The target is an ANTAR domain-containing protein from Mycobacteriaceae.

Target sequence: MHAQATRTELDTAVGVLMGRRHCSAATAFAEIAEAARQTGIGATALSRALISLASGVSGRFDHRDEVESRWGEVLGLAKRAGGPDPSSDVSSAASR

Starting nanobody, numbered sequentially along the chain: EVQLVESGGGLVQAGGSLRLSCVASGIGASVEFMAWYRQPPGNERDWVATIYSKYITYADSVKGRFTVSRDNAKNTLYLQMNSLEPEDTATYYCWDVFGNIWGQGTLVTVSS

Modelled complex:
Amino acid sequence: MHAQATRTELDTAVGVLMGRRHCSAATAFAEIAEAARQTGIGATALSRALISLASGVSGRFDHRDEVESRWGEVLGLAKRAGGPDPSSDVSSAASR
Amino acid sequence: EVQLVESGGGLVQAGGSLRLSCVASGIGASVEFMAWYRQPPGNERDWVATIYSKYITYADSVKGRFTVSRDNAKNTLYLQMNSLEPEDTATYYCWDVFGNIWGQGTLVTVSS
Repeated sequence: MHAQATRTELDTAVGVLMGRRHCSAATAFAEIAEAARQTGIGATALSRALISLASGVSGRFDHRDEVESRWGEVLGLAKRAGGPDPSSDVSSAASR
Repeated sequence: EVQLVESGGGLVQAGGSLRLSCVASGIGASVEFMAWYRQPPGNERDWVATIYSKYITYADSVKGRFTVSRDNAKNTLYLQMNSLEPEDTATYYCWDVFGNIWGQGTLVTVSS
């Protein structure tokens, strides 16, 4: 991944969280970093998925279930039918 | 390939200070988006601080005592730890968030 593209996607995702949570940039960056640590999904990949979710993409995209579980409520998105499921599908396949 | 090496750990009396370093090396190495974590003996890793660009945030337990800084020319991240308490005893790790790369850790032991 190019460092420039990675930074742009992260900064955009941070802006989404800042706008929705009314939090500082530092808080939003730390939230994304902690999500990456917990899931093993790269911070750039999480940022892309968060941006896709926030943009209203209705189809499949990588890590959709994880970001919807983490940030769907923050984005004001309705839960999927039947209420929330515990997610085990995003466990650490990439964290090796 | 990027590697992280922590150093500066050791034994220190309560109330004392230590400065930890984390040197990033290898092609493409950067300290732009980094975090410090610590693992107390027998416990899980706890978040200490995160730095991205000029933005820094700290865990409540270390605010006012610990300071993160970096030297981009040296690809080095620092953790200045003041007013150390026995509860700060842990192995301290730096983590490259973009690369998902951890260092091997440096042990800090704070004795009363």

All structures here are predictions, and effects on binding are judged from their computed interface scores rather than measured.

## Step 1: F33V + Y52Q + F98L

This variant is a far poorer predicted binder than the starting design. It replaces one aromatic residue in each CDR. F33 lies against target L10, F29 and A33; Y52 covers target L10 and F29 and hydrogen-bonds to D11; F98 meets target T6 and L10. The variant cannot be placed reliably on the target, perhaps because so much nonpolar surface is removed at once.

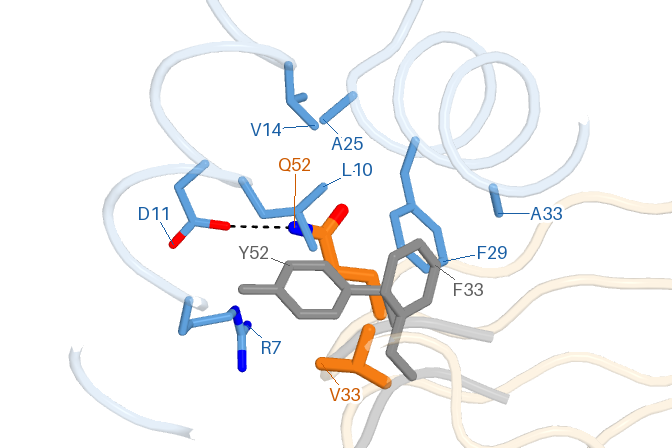
Y52Q and F33V near target L10, D11 and F29, with old side chains in gray, new ones in orange and target residues in blue. In every panel, a dashed line is a polar contact in that particular model; the description keeps to bonds found in a majority of the models.

## Step 2: V31L + F33S + S53R

Together these substitutions are predicted to improve binding. In CDR1, S33 gives up the ring's contacts with target L10 and A33, keeps F29, and hydrogen-bonds to target R7. In CDR2, R53 forms a salt bridge with target D11, where serine had no lasting partner. Residue 31 makes no stable contact in either form. Binder Y52 also trades target L10 for V14 and A25, and V97 gains target F29.

Better pairing with the target's charged residues is a plausible explanation, though no single substitution can be credited. All three enter the working design.

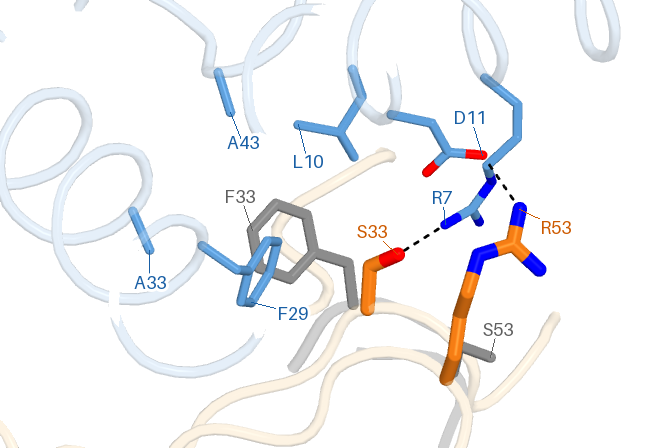
F33S and S53R with target R7, L10, D11 and F29.

## Step 3: L31V + R53S + N100R

The variant is far inferior to the working design by the score. The two reversions leave S33 in place but remove the salt bridge to target D11, while the new arginine replaces a CDR3 asparagine that only grazes target G42. No reliable complex emerges. S33 may need the support of R53, or R100 may itself be disruptive.

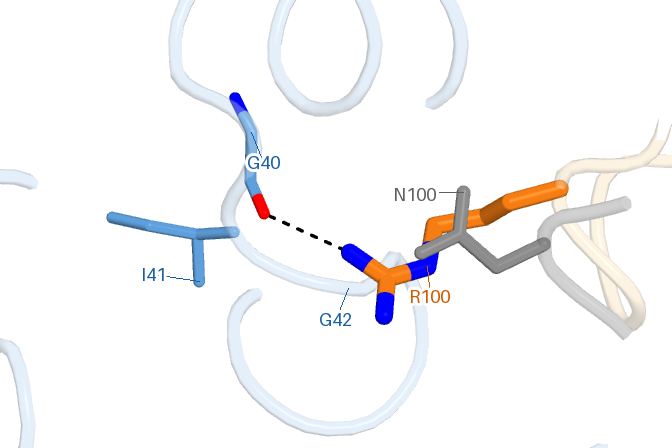
N100R beside target G40, I41 and G42.

## Step 4: S33F + V97I

This pair is predicted to impair binding severely. F33 recovers target L10 and A33 but cannot make serine's hydrogen bond to R7, which now pairs with binder E32. In CDR3, I97 keeps target A33 but loses F29. Binder T50 also loses target F29, and Y52 leaves V14 and A25 for L10. The two larger side chains may crowd the fit around target F29.

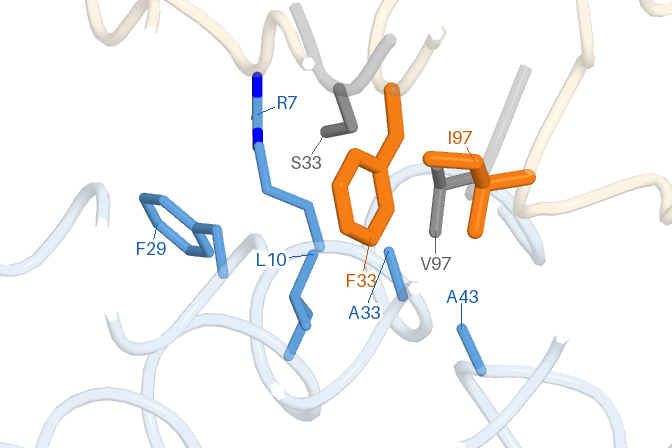
S33F and V97I with target R7, L10, F29 and A33.

## Step 5: Y52F + R53D

The result is a much poorer predicted binder. Both CDR2 links to target D11 disappear: F52 lacks the hydroxyl for the hydrogen bond, and D53 carries the wrong charge for the salt bridge, merely brushing target R7. Binder S33 loses its bond to R7 too. F52 retains target V14, A25 and F29 and adds R7 and L10, but this extra packing does not appear to compensate.

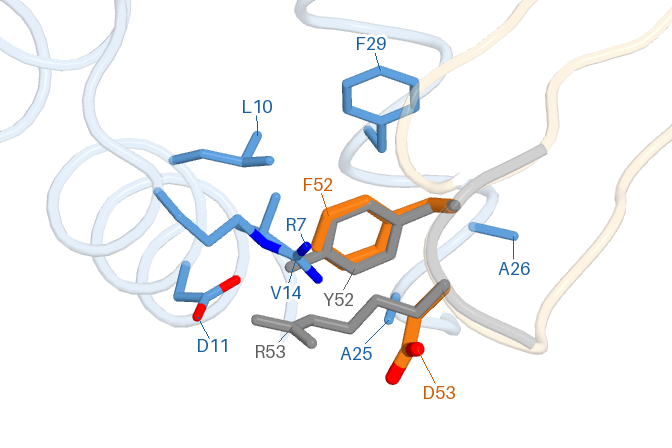
Y52F and R53D among target R7, L10, D11, V14 and F29.

## Step 6: R53D + F98V

Predicted binding is essentially unchanged, and the working design stays. This time D53 replaces the salt bridge to target D11 with one to R7. Binder E32 also pairs with R7, while S33 loses its hydrogen bond there. In CDR3, F98 spans target A3, T6, R7, L10 and T44, whereas the smaller V98 only skims T6, L10 and T44.

The new charge pairs may offset the lost packing. Since R53D is tolerated here, suspicion for step 5 shifts toward Y52F, or toward losing both links to D11 together.

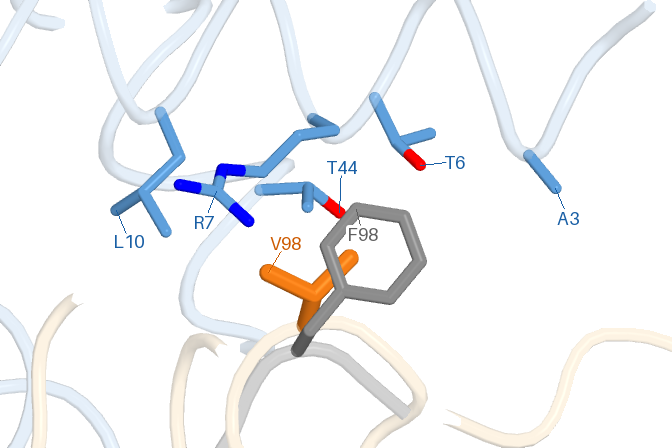
F98V facing target A3, T6, R7, L10 and T44.

## Step 7: Y52W

On its own, this substitution makes the design far inferior by the score. W52 still covers target V14, A25 and F29, and touches D11 without hydrogen-bonding to it. Binder S33 also loses its bond to target R7, and F98 loses target T44. The site seems to favor tyrosine's particular shape, with a ring on the nonpolar patch and a hydroxyl that reaches the carboxylate.

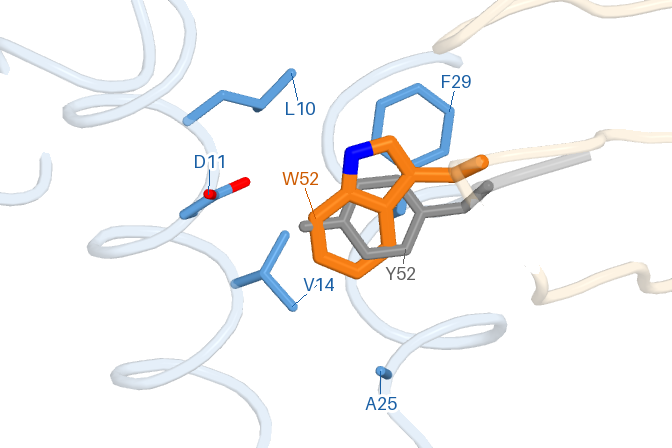
Y52W with target L10, D11, V14, A25 and F29.

## Step 8: T50K + V97L + F98H

A large impairment of binding is predicted. In CDR2, K50 keeps threonine's contacts with target F29 and A30 and adds A33. L97 adds target A43 to F29 and A33, and H98, unlike phenylalanine, hydrogen-bonds to target T6, R7 and T44, largely through backbone atoms. Meanwhile, binder S33 and framework Y37 lose their hydrogen bonds to target R7 and E34, respectively.

New contacts need not be favorable ones. Lysine brings a charge against a nonpolar surface, which may cost more than these bonds return.

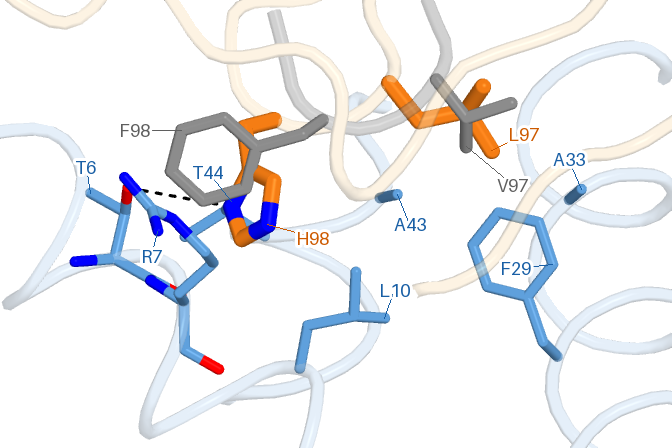
F98H and V97L with target T6, R7, F29, A43 and T44.

## Step 9: E32Q + T50V + W95D

This combination gives a far poorer predicted binder. Q32 loses glutamate's faint contact with target R7, and V50 preserves the contacts with target F29 and A30. The main change is in CDR3, where W95 lies across target A33, A36 and R37 but D95 finds no stable partner, not even the arginine. Binder Y37 also loses its bond to target E34. Losing the broad indole surface is the likeliest cause, although it is not tested alone.

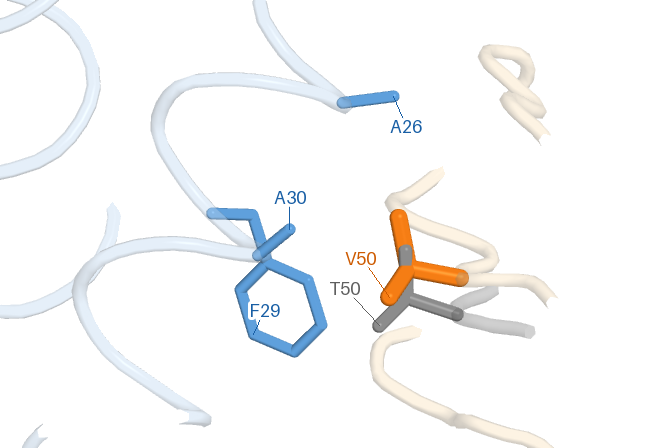
T50V next to target A26, F29 and A30.

## Step 10: S33F + Y52F

By the score, the pair is inferior to the working design. Removing both hydroxyls removes the hydrogen bonds to target R7 and D11. The two rings now converge on target L10 and F29, with F52 leaving V14 and A25, while binder T50 and V97 lose target F29. As in step 4, F33 coincides with its neighbors losing contact, and a salt bridge from binder E32 to target R7 does not rescue the design.

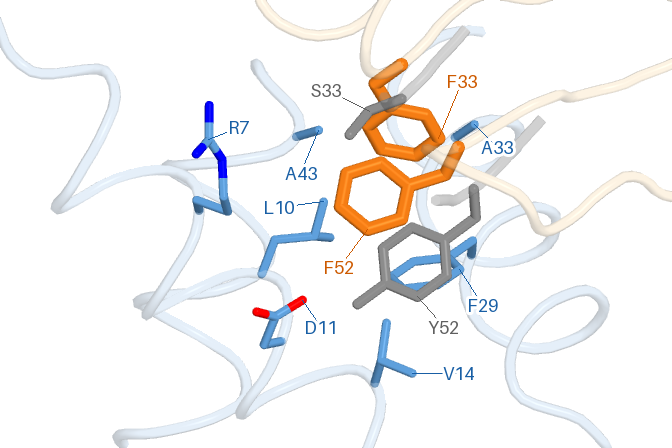
Y52F and S33F around target R7, L10, D11 and F29.

## Step 11: E32Y + W95Y + F98H

These substitutions are predicted to impair binding. Y32 now rests against target R7 and hydrogen-bonds to D11, but binder S33 and R53 lose their polar links to those same residues. Y95 makes only light contact with tryptophan's site at target A33, A36 and R37. H98 keeps target T6 and L10 and hydrogen-bonds to T44, but loses A3 and R7. New bonds from binder V97 and N100 to the target backbone apparently cannot cover these losses.

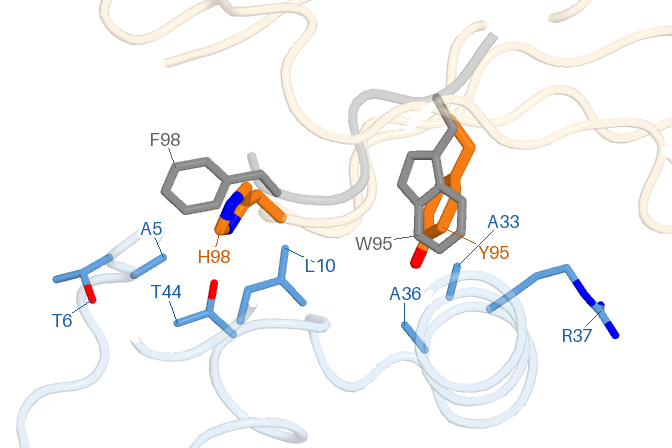
F98H and W95Y with target T6, L10, A36, R37 and T44.

## Step 12: V97A

Shortening this one side chain yields a poorer predicted binder. Valine contacts both target F29 and A33, whereas alanine reaches only F29. Nearby, binder W95 loses target R37 and gains A43. Valine's branched side chain probably fills a small nonpolar space and may help position the tryptophan.

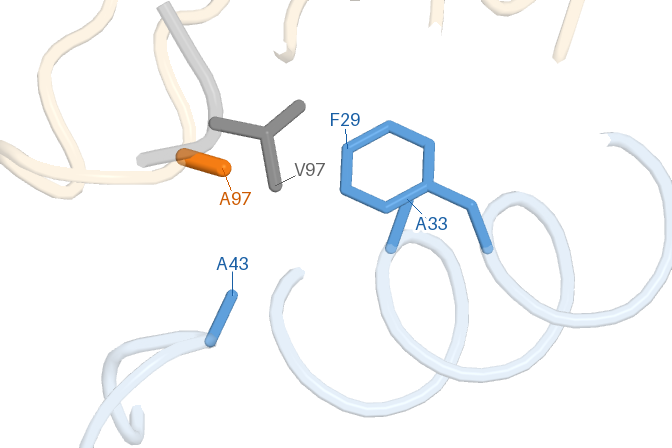
V97A with target F29, A33 and A43.

## Step 13: S33F + Y52F + V97F

The triple substitution is far inferior by the score. It repeats the loss of hydroxyls from step 10 and also enlarges V97. All three positions border target F29, so their rings may compete for space. With no dependable model of the complex, this remains conjecture.

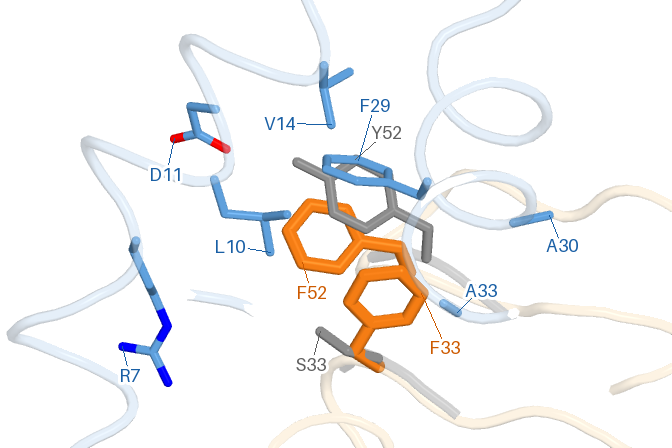
Y52F and S33F near target L10, D11, F29 and A33.

## Step 14: Y55V + T57A

This CDR2 pair is superior by the score. V55 gives up tyrosine's contact with target A25 but keeps A26, and A57 retains threonine's contact with A26 while adding target T27. Binder T50 gains a hydrogen bond to the backbone of target A26, and Y52 now touches that residue too. Smaller side chains may let the loop settle closer to this end of the target helix. Both substitutions join the working design.

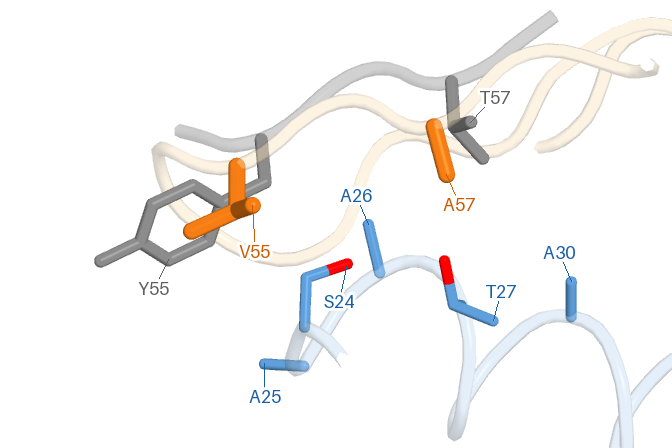
T57A and Y55V beside target A25, A26 and T27.

## Step 15: S33F + R53G + V97T

Binding is predicted to be heavily impaired. F33 exchanges the hydrogen bond to target R7 for packing against R7 and L10. G53 relieves the close approach of binder R53 to the like-charged target R7, but forfeits the salt bridge to D11. T97 keeps valine's contacts with target F29 and A33, now with a polar hydroxyl. Binder T50 loses its bond to target A26, and framework E44 its salt bridge to target R37. Any of the three substitutions could contribute.

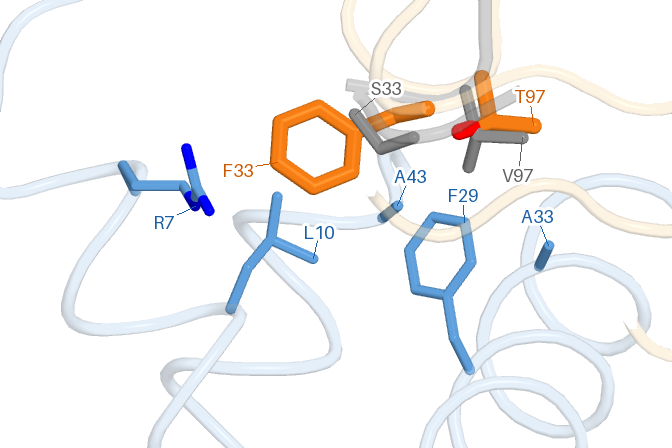
S33F and V97T with target R7, L10, F29 and A33.

## Step 16: S30Y + V97T

The variant is a much poorer predicted binder. In CDR1, S30 only brushes target R7, and Y30 has no lasting contact. T97 again meets target F29 and A33, and again the links from binder S33, E44 and T50 to target R7, R37 and A26, respectively, are lost. V97T is common to this step and the previous one, suggesting that a hydroxyl suits this nonpolar site badly despite threonine's valine-like shape.

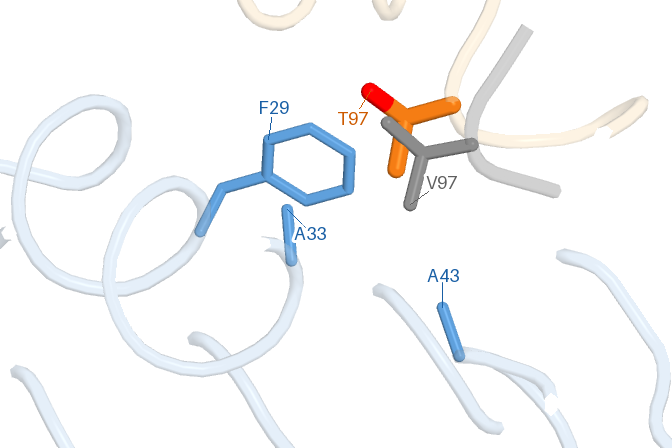
V97T facing target F29, A33 and A43.

## Step 17: G99N

This single substitution is predicted to improve binding, and it is carried forward. Neither glycine nor asparagine makes a stable contact with the target, so the contacts do not explain the gain. Replacing a flexible glycine might steady CDR3 next to V97 and F98.

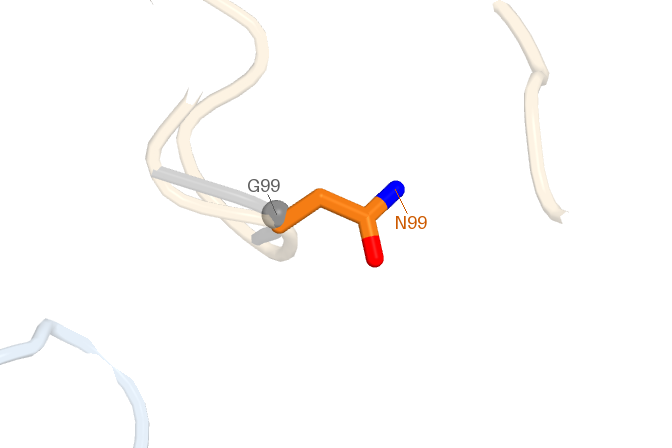
G99N, with no target residue close enough to be drawn.

## The final design

The best design overall carries V31L + F33S + S53R + Y55V + T57A + G99N. It is a far better predicted binder than the start, and its interface is modelled with confidence.

Final sequence: EVQLVESGGGLVQAGGSLRLSCVASGIGASLESMAWYRQPPGNERDWVATIYRKVIAYADSVKGRFTVSRDNAKNTLYLQMNSLEPEDTATYYCWDVFNNIWGQGTLVTVSS

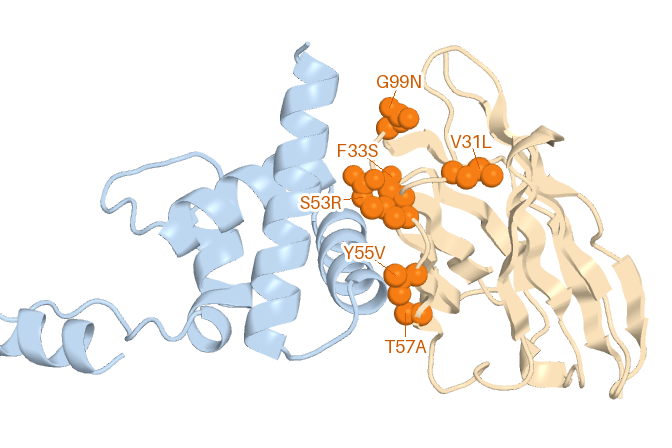
The whole final complex, with the target in pale blue, the binder in pale orange and side chains that differ from the start as orange spheres.

## What the target wants from a binder

The predictions favor close nonpolar packing around target L10, F29 and A33, flanked by polar links to R7 and D11. The clearest evidence, from single substitutions, supports tyrosine over tryptophan at binder position 52, where it both covers the patch and bonds to D11, and valine over alanine at 97. Asparagine is preferred to glycine at 99, without a direct contact.

Combined substitutions point to a small polar residue at 33 and arginine at 53, although aspartate there can pair with target R7 instead. They also favor compact residues at 55 and 57, with T50 bonding to the backbone of target A26. W95 supplies a broad surface against target A33, A36 and R37, while framework Y37 and E44 engage target E34 and R37. F98 covers target T6 and L10, but valine is tolerated there alongside R53D.

The predictions argue against stripping several aromatics at once, losing the hydroxyl at 52, restoring a ring at 33, shrinking 95, or putting charged, polar or bulky replacements at 50 and 97 against target F29. These warnings rest on grouped substitutions, so they are less certain than the single-residue results.